A histidine sits amid the site on this target, a DUF306 domain-containing protein from Leptomonas. The strands around it expose valines, threonines and lysines, and loops add to the edge of the site. The binder is a nanobody (VHH) of 113 residues.

Target sequence: MKMSILFDKYNVEEFDSAPFTEHATVVFTKGEIGMMGLHAKVANVMSGDLHDQNHVLKGLVISTMMYGTETQMELERALSHGCDSGMAYKLRGGKVTLTTDSHTIVLTPQ

Starting nanobody: QVQLVESGGGLVQPGRSLRLSCAASGYSFSSLFMAWYRQAPGKQRELVASILDPSFITYADSVKGRFTISRDNGKNTVYLQMNSLKPEDTAVYYCNVFGRDYWGQGTQVTVSS

Here is the predicted structure of the unmutated complex.
């Protein structure tokens, strides 16, 4: 599975196996060779460049500094830490599941 | 590297409008996550609006409903339409790629009676 299959716009459907009730968007864009852009809108706008190593996405994410709901802030921390430490991805039925060392995030195409 | 030049600032009365432009040069403009920032005297630079494409746009709460960010990829240009201007909008406005730490001269907006 190549990372280019991820290039699309997604809503966050689930966080840690529970429905995610806030509106949150994740977008993967084409970047330089071997790289992709991640852009997210939760409470904050988040953006970073990720590389793919053996179906694990890794890279630094930059964010604005706004306070959101506790649920929003948990998702933002999971995305930021997951990008820093590595997020495994799996595409199944058009949905993308991101798995970090402590969280799962399910994305559905918009 | 993309080069960015801001224009369209000026002195206006409260309640009036201005349209800022950001001309970009270089390739791959349409894939860039573009943003407008502003910095008032003695304050930190803050994000005003950002645009990846028409379905991925954000605004600071202080400008929501008054400002509109847009882009014309054919002209390599980002715009900021600023309506119902307030004295609190007075600042130097900068455009940039979101997250980059290199800044141009910006364009001054002054809202004063």

Every structure and outcome here is computed, and none rests on a binding measurement. Residues are numbered sequentially along each chain, not by an antibody scheme.

In the starting model, the binder's CDR2 lies across the target's strands. Its L52 rests on target V27, T29 and the histidine, H39, while F56 meets T25, V27, H39, A40 and K41. Binder D53 forms a salt bridge with target K9, and S55 hydrogen-bonds to the same lysine. F33 in CDR1 and F98 in CDR3 both reach target V45 and S47. Each variant is compared with the reference, the best design up to that point.

## Variant 1: S50->Q

It seems that S50->Q, when placed in the starting design, is highly unfavorable to predicted binding. Binder S50, in CDR2, makes no steady contact with the target, yet with glutamine there the model finds no reliable binding pose. A longer polar side chain may be hard to accommodate near the hydrophobic target V45, though no lost contact accounts for the result. The reference is unchanged.

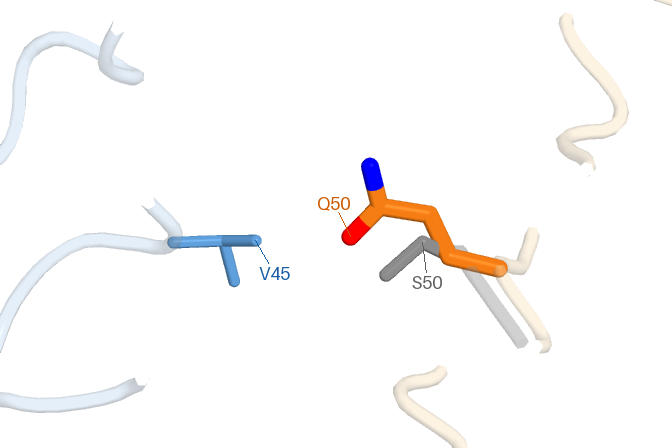
Close-up of S50->Q near target V45, with the old side chain in gray, the new one in orange and the target in blue. The close-ups each come from a single predicted structure, whose polar contacts are dashed; the description keeps to bonds found in a majority of the models.

## Variant 2: I57->W

The I57->W variant, altered in CDR2, is predicted to be an improved binder. Position 57 makes a backbone hydrogen bond to target K41 both before and after the mutation. Such a bond does not call for a particular side chain, and the indole adds no new target contact, so the contacts leave the gain unexplained. W57 is carried forward.

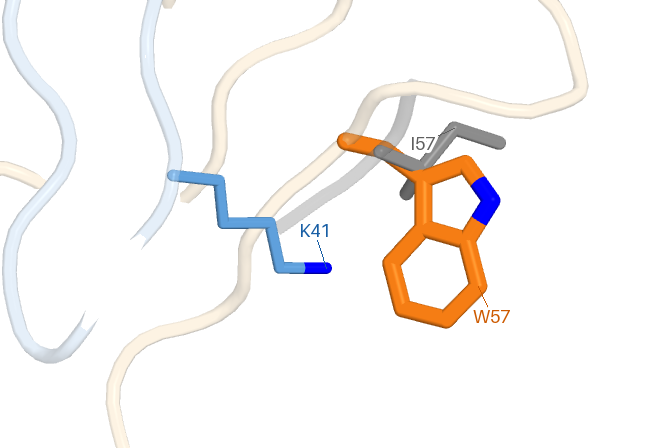
Close-up of I57->W with target K41.

## Variant 3: F56->S and G99->L

As a variant of the reference, F56->S with G99->L is predicted to be a far weaker binder. In the reference, the CDR2 ring of F56 lies against target T25, V27, H39, A40 and K41, while G99 in CDR3 only grazes target I62. The double variant cannot be placed on the target with confidence.

Serine gives up a broad nonpolar surface, and leucine adds bulk where glycine allows the loop unusual freedom. Either could hurt, and this variant cannot separate them. Neither is kept.

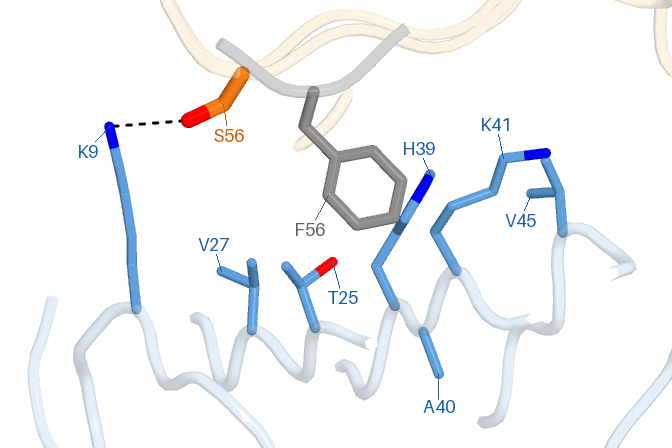
Close-up of F56->S with target K9, T25, V27, H39, A40, K41 and V45.

## Variant 4: F56->Q

The F56->Q variant is expected to show far weaker binding than the reference. This time the CDR2 position changes alone, and the pose again becomes uncertain. Glutamine has reasonable length, but its polar amide is probably a poor substitute for a flat hydrophobic ring against target V27, H39 and A40. F56 stays.

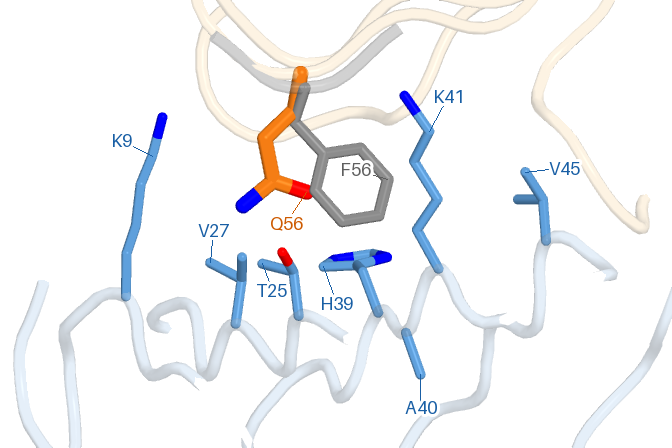
Close-up of F56->Q, laid onto the earlier design's pose, with target K9, T25, V27, H39, A40, K41 and V45.

## Variant 5: S31->T and T58->S

In terms of predicted binding, S31->T with T58->S makes the binder superior to the reference. In CDR1, S31 brushes target K30, and threonine extends that light contact to T29 and H39. In CDR2, T58 rests against target K41 and V45, whereas serine keeps only V45.

One position gains a methyl group and the other loses one, with both keeping a hydroxyl. Because they change together, the gain belongs to the pair. Both enter the reference.

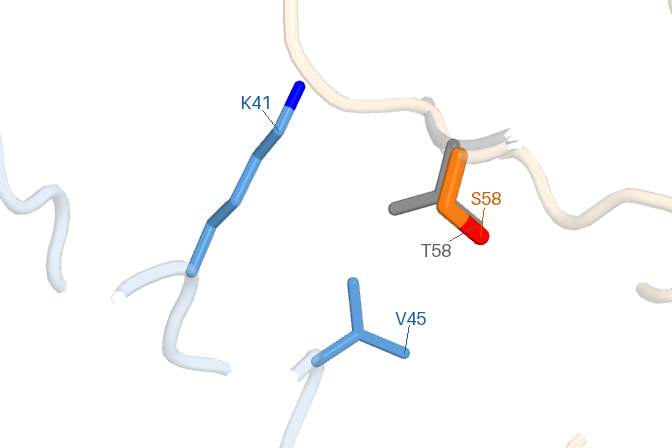
Close-up of T58->S with target K41 and V45.

## Variant 6: S50->Y

Placed in the reference, S50->Y seems highly unfavorable to computed binding. The CDR2 serine now lies just within reach of target V45, and with tyrosine no dependable pose emerges. Like glutamine, tyrosine is long and ends in a polar group, so the space beside V45 may be too short or too nonpolar for either. The mutation is dropped.

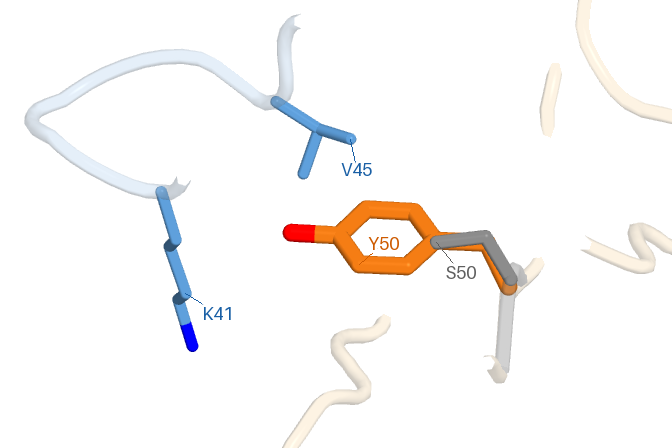
Close-up of S50->Y with target K41 and V45.

## Variant 7: F56->P

For the F56->P variant, the predicted verdict is a severely impaired binder. The model no longer settles on a pose. Proline is nonpolar, but its small ring is unlikely to span the target surface from T25 and V27 to K41 as phenylalanine does. It also constrains the CDR2 backbone right beside W57, which hydrogen-bonds to K41. The reference keeps F56.

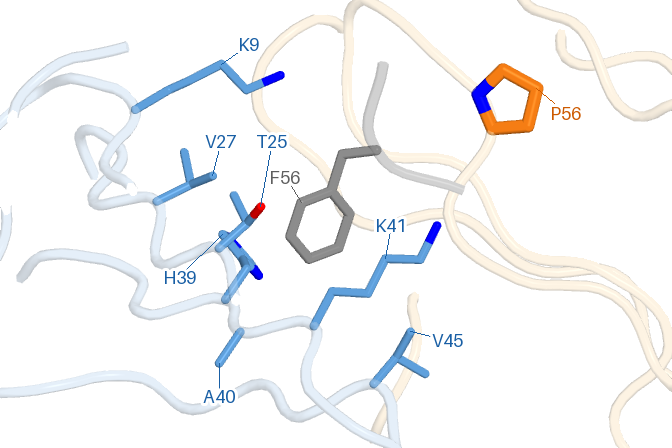
Close-up of F56->P, laid onto the earlier design's pose, with target K9, T25, V27, H39, A40, K41 and V45.

## Variant 8: F33->L

As a variant of the reference, F33->L is modelled as a stronger binder. The CDR1 phenylalanine sits firmly against target H39, V45 and S47, and leucine only skims them. Meanwhile, binder T31 settles onto target T29.

The smaller hydrophobic side chain may let CDR1 seat more comfortably. Whatever the cause, closer contact at one position need not mean a better design overall. L33 is carried forward.

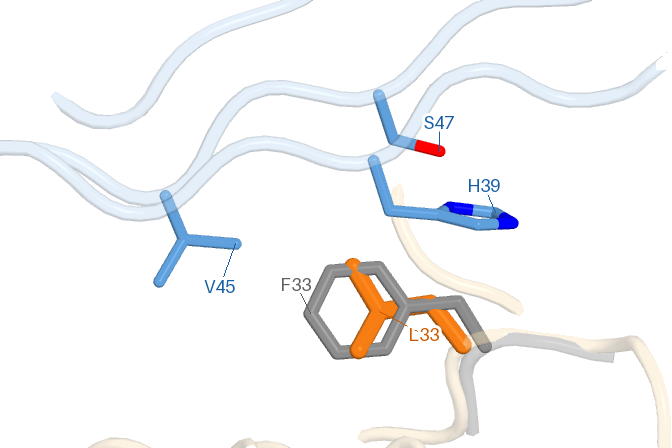
Close-up of F33->L with target H39, V45 and S47.

## Variant 9: D53->Q and F98->L

The variant with D53->Q and F98->L is expected to bind far more weakly than the reference. Before the change, D53 in CDR2 pairs with target K9, and F98 in CDR3 covers target V45, S47, I62, S63 and T64. Afterward, the complex has no trustworthy pose.

Glutamine lacks the charge needed for a salt bridge, and leucine offers less surface than the ring. Both losses are plausible causes, and the blame cannot be divided. Both mutations are discarded.

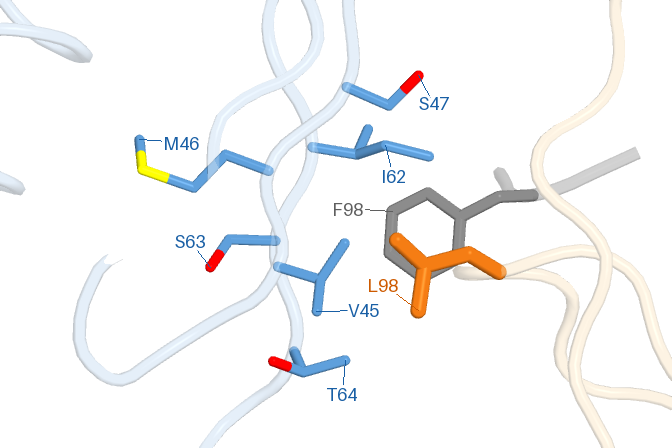
Close-up of F98->L with target V45, M46, S47, I62, S63 and T64.

## Variant 10: F56->Y

In terms of computed binding, F56->Y makes the binder far inferior to the reference. The CDR2 side chain keeps its ring and gains only a hydroxyl, yet confidence in the pose collapses. The site formed by target T25, V27, H39, A40 and K41 may have neither room nor a hydrogen-bond partner for that group. Together with the glutamine and proline results, this suggests that shape and nonpolar character both matter. F56 remains.

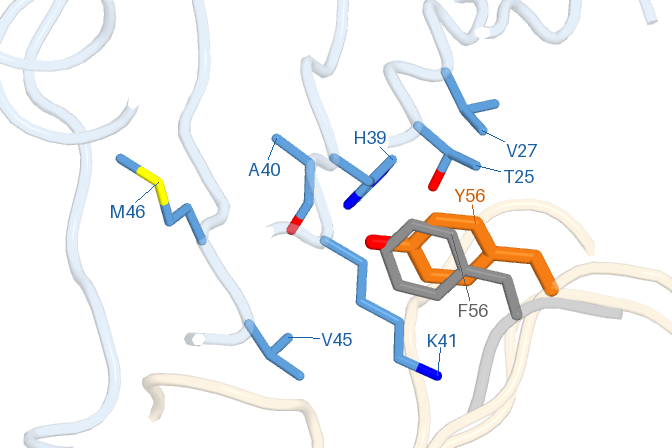
Close-up of F56->Y with target T25, V27, H39, A40, K41, V45 and M46.

## Variant 11: L33->M

It seems that L33->M, when placed in the reference, is inconsequential for predicted binding. In CDR1, leucine's light contacts with target H39, V45 and S47 give way to firmer contact between methionine and V45. Binder S58 also closes on V45, with no net benefit. The position appears to accept either medium-sized hydrophobic side chain, and the reference retains L33.

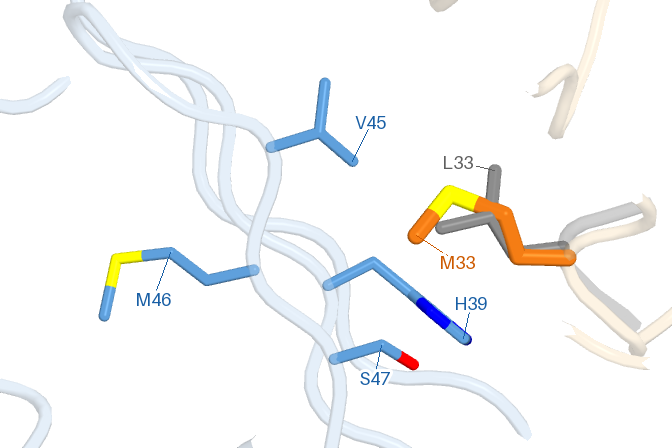
Close-up of L33->M with target H39, V45, M46 and S47.

## Variant 12: S50->I

The verdict computed for the S50->I variant is an improved binder. Where the CDR2 serine only grazes target V45, isoleucine nestles against it. A compact, branched hydrocarbon suits a valine neighbor, and it probably fills the gap without the length or polar tip of glutamine and tyrosine. Those two were tried while F33 was still present, so the comparison is not exact. I50 joins the reference.

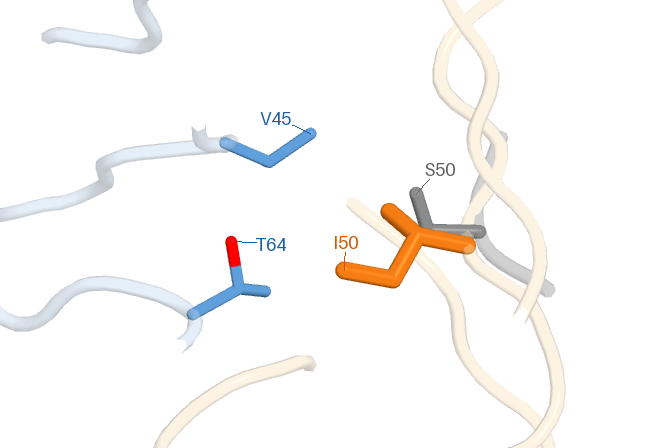
Close-up of S50->I with target V45 and T64.

## Variant 13: G99->L

As a variant of the reference, G99->L on its own is predicted to be a weaker binder. Leucine turns glycine's faint contact with target I62 into a solid one, but its CDR3 neighbor F98 loses its own hold on I62. The new side chain may displace the ring or alter a loop shape that depends on glycine.

The setback is milder than in variant 3, which hints that F56->S contributed there, although the reference has since changed. G99 stays.

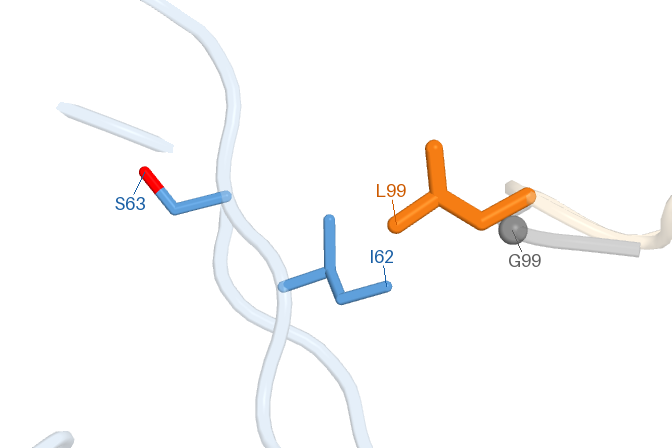
Close-up of G99->L with target I62 and S63.

## Variant 14: F98->E

The F98->E variant is expected to show far weaker binding than the reference. The CDR3 ring lies against target S47, I62 and T64, and with glutamate no credible pose is found. None of those target residues offers a positive charge, so the mutation probably trades useful nonpolar contact for an unpaired carboxylate. F98 is retained.

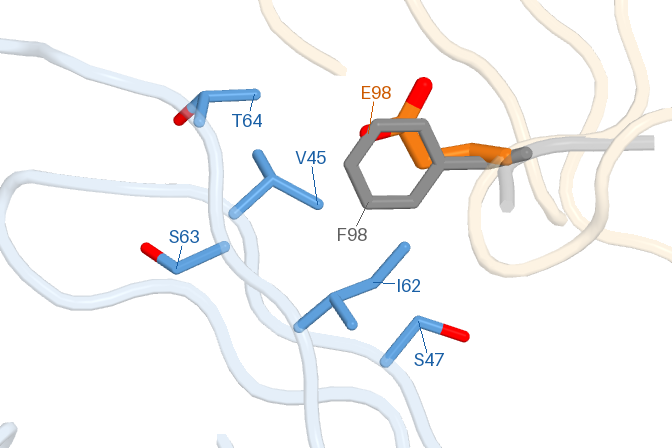
Close-up of F98->E with target V45, S47, I62, S63 and T64.

## Variant 15: T31->A

In terms of predicted binding, T31->A leaves the binder on par with the reference. Threonine in CDR1 rests on target T29, while alanine makes only glancing contact with T29, K30 and H39. The threonine contact therefore seems dispensable, and is unlikely to be the whole reason for the gains in variants 5 and 8. With nothing gained, T31 stays.

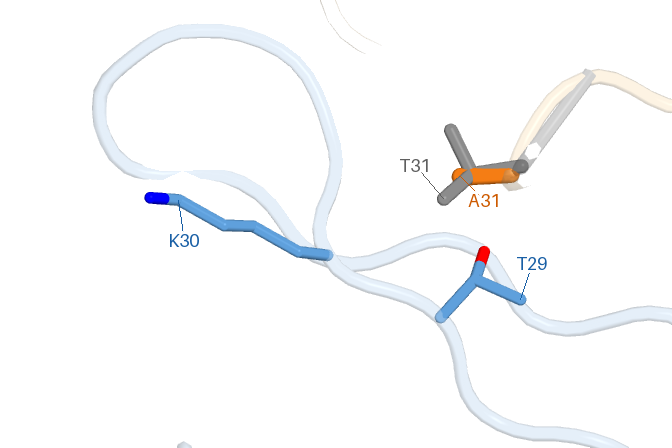
Close-up of T31->A with target T29 and K30.

## Variant 16: F56->Y

Placed in the current reference, F56->Y again seems highly unfavorable to predicted binding. With I50 present, the CDR2 phenylalanine reaches target V45 as well as T25, V27, H39, A40 and K41. Tyrosine once more leaves the pose unresolved, so the improvement at position 50 does not appear to compensate for the hydroxyl. The reference is unchanged.

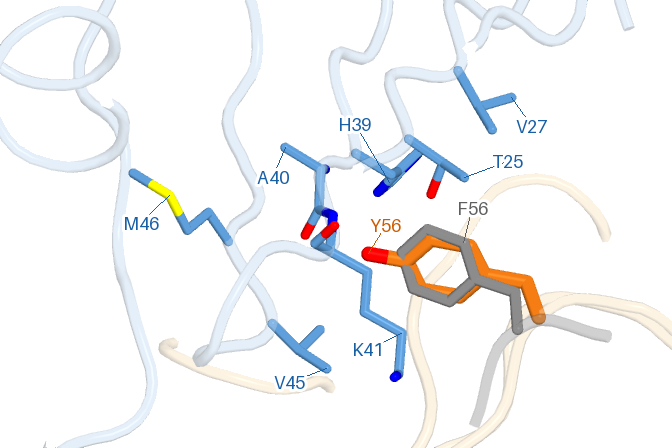
Close-up of F56->Y with target T25, V27, H39, A40, K41, V45 and M46.

## The final design

The best design is variant 12, which carries S31->T, F33->L, S50->I, I57->W and T58->S. It is predicted to bind far better than the starting nanobody, and its interface is modelled with confidence.

Final sequence: QVQLVESGGGLVQPGRSLRLSCAASGYSFSTLLMAWYRQAPGKQRELVAIILDPSFWSYADSVKGRFTISRDNGKNTVYLQMNSLKPEDTAVYYCNVFGRDYWGQGTQVTVSS

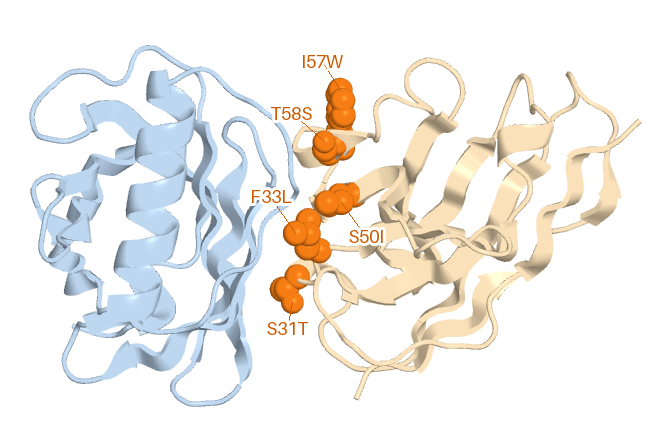
The whole final complex, with the target in pale blue, the binder in pale orange and the side chains that differ from the start as orange spheres.

## What this target wants

The predictions favor an interface led by CDR2, with phenylalanine at binder position 56 against the target strands around V27 and H39. Every replacement tried there loses the pose, even tyrosine. Beside it, the favored design keeps L52 on target V27 and H39, and D53 and S55 engaged with target K9. These are supported mainly by the modelled contacts, since none is varied alone. In CDR3, the predictions favor F98 against target S47, I62 and T64, followed by glycine at 99.

Around this core, they favor a compact hydrophobic side chain at 50, with isoleucine meeting target V45, and leucine or methionine in place of phenylalanine at 33. Tryptophan is preferred to isoleucine at 57, although the contact with target K41 is through the backbone. Position 31 accepts threonine or alanine, and serine at 58 is supported only as part of a pair.

The predictions argue against long, polar-tipped side chains at 50, any of the tested substitutions at 56, a negative charge at 98 and added bulk at 99.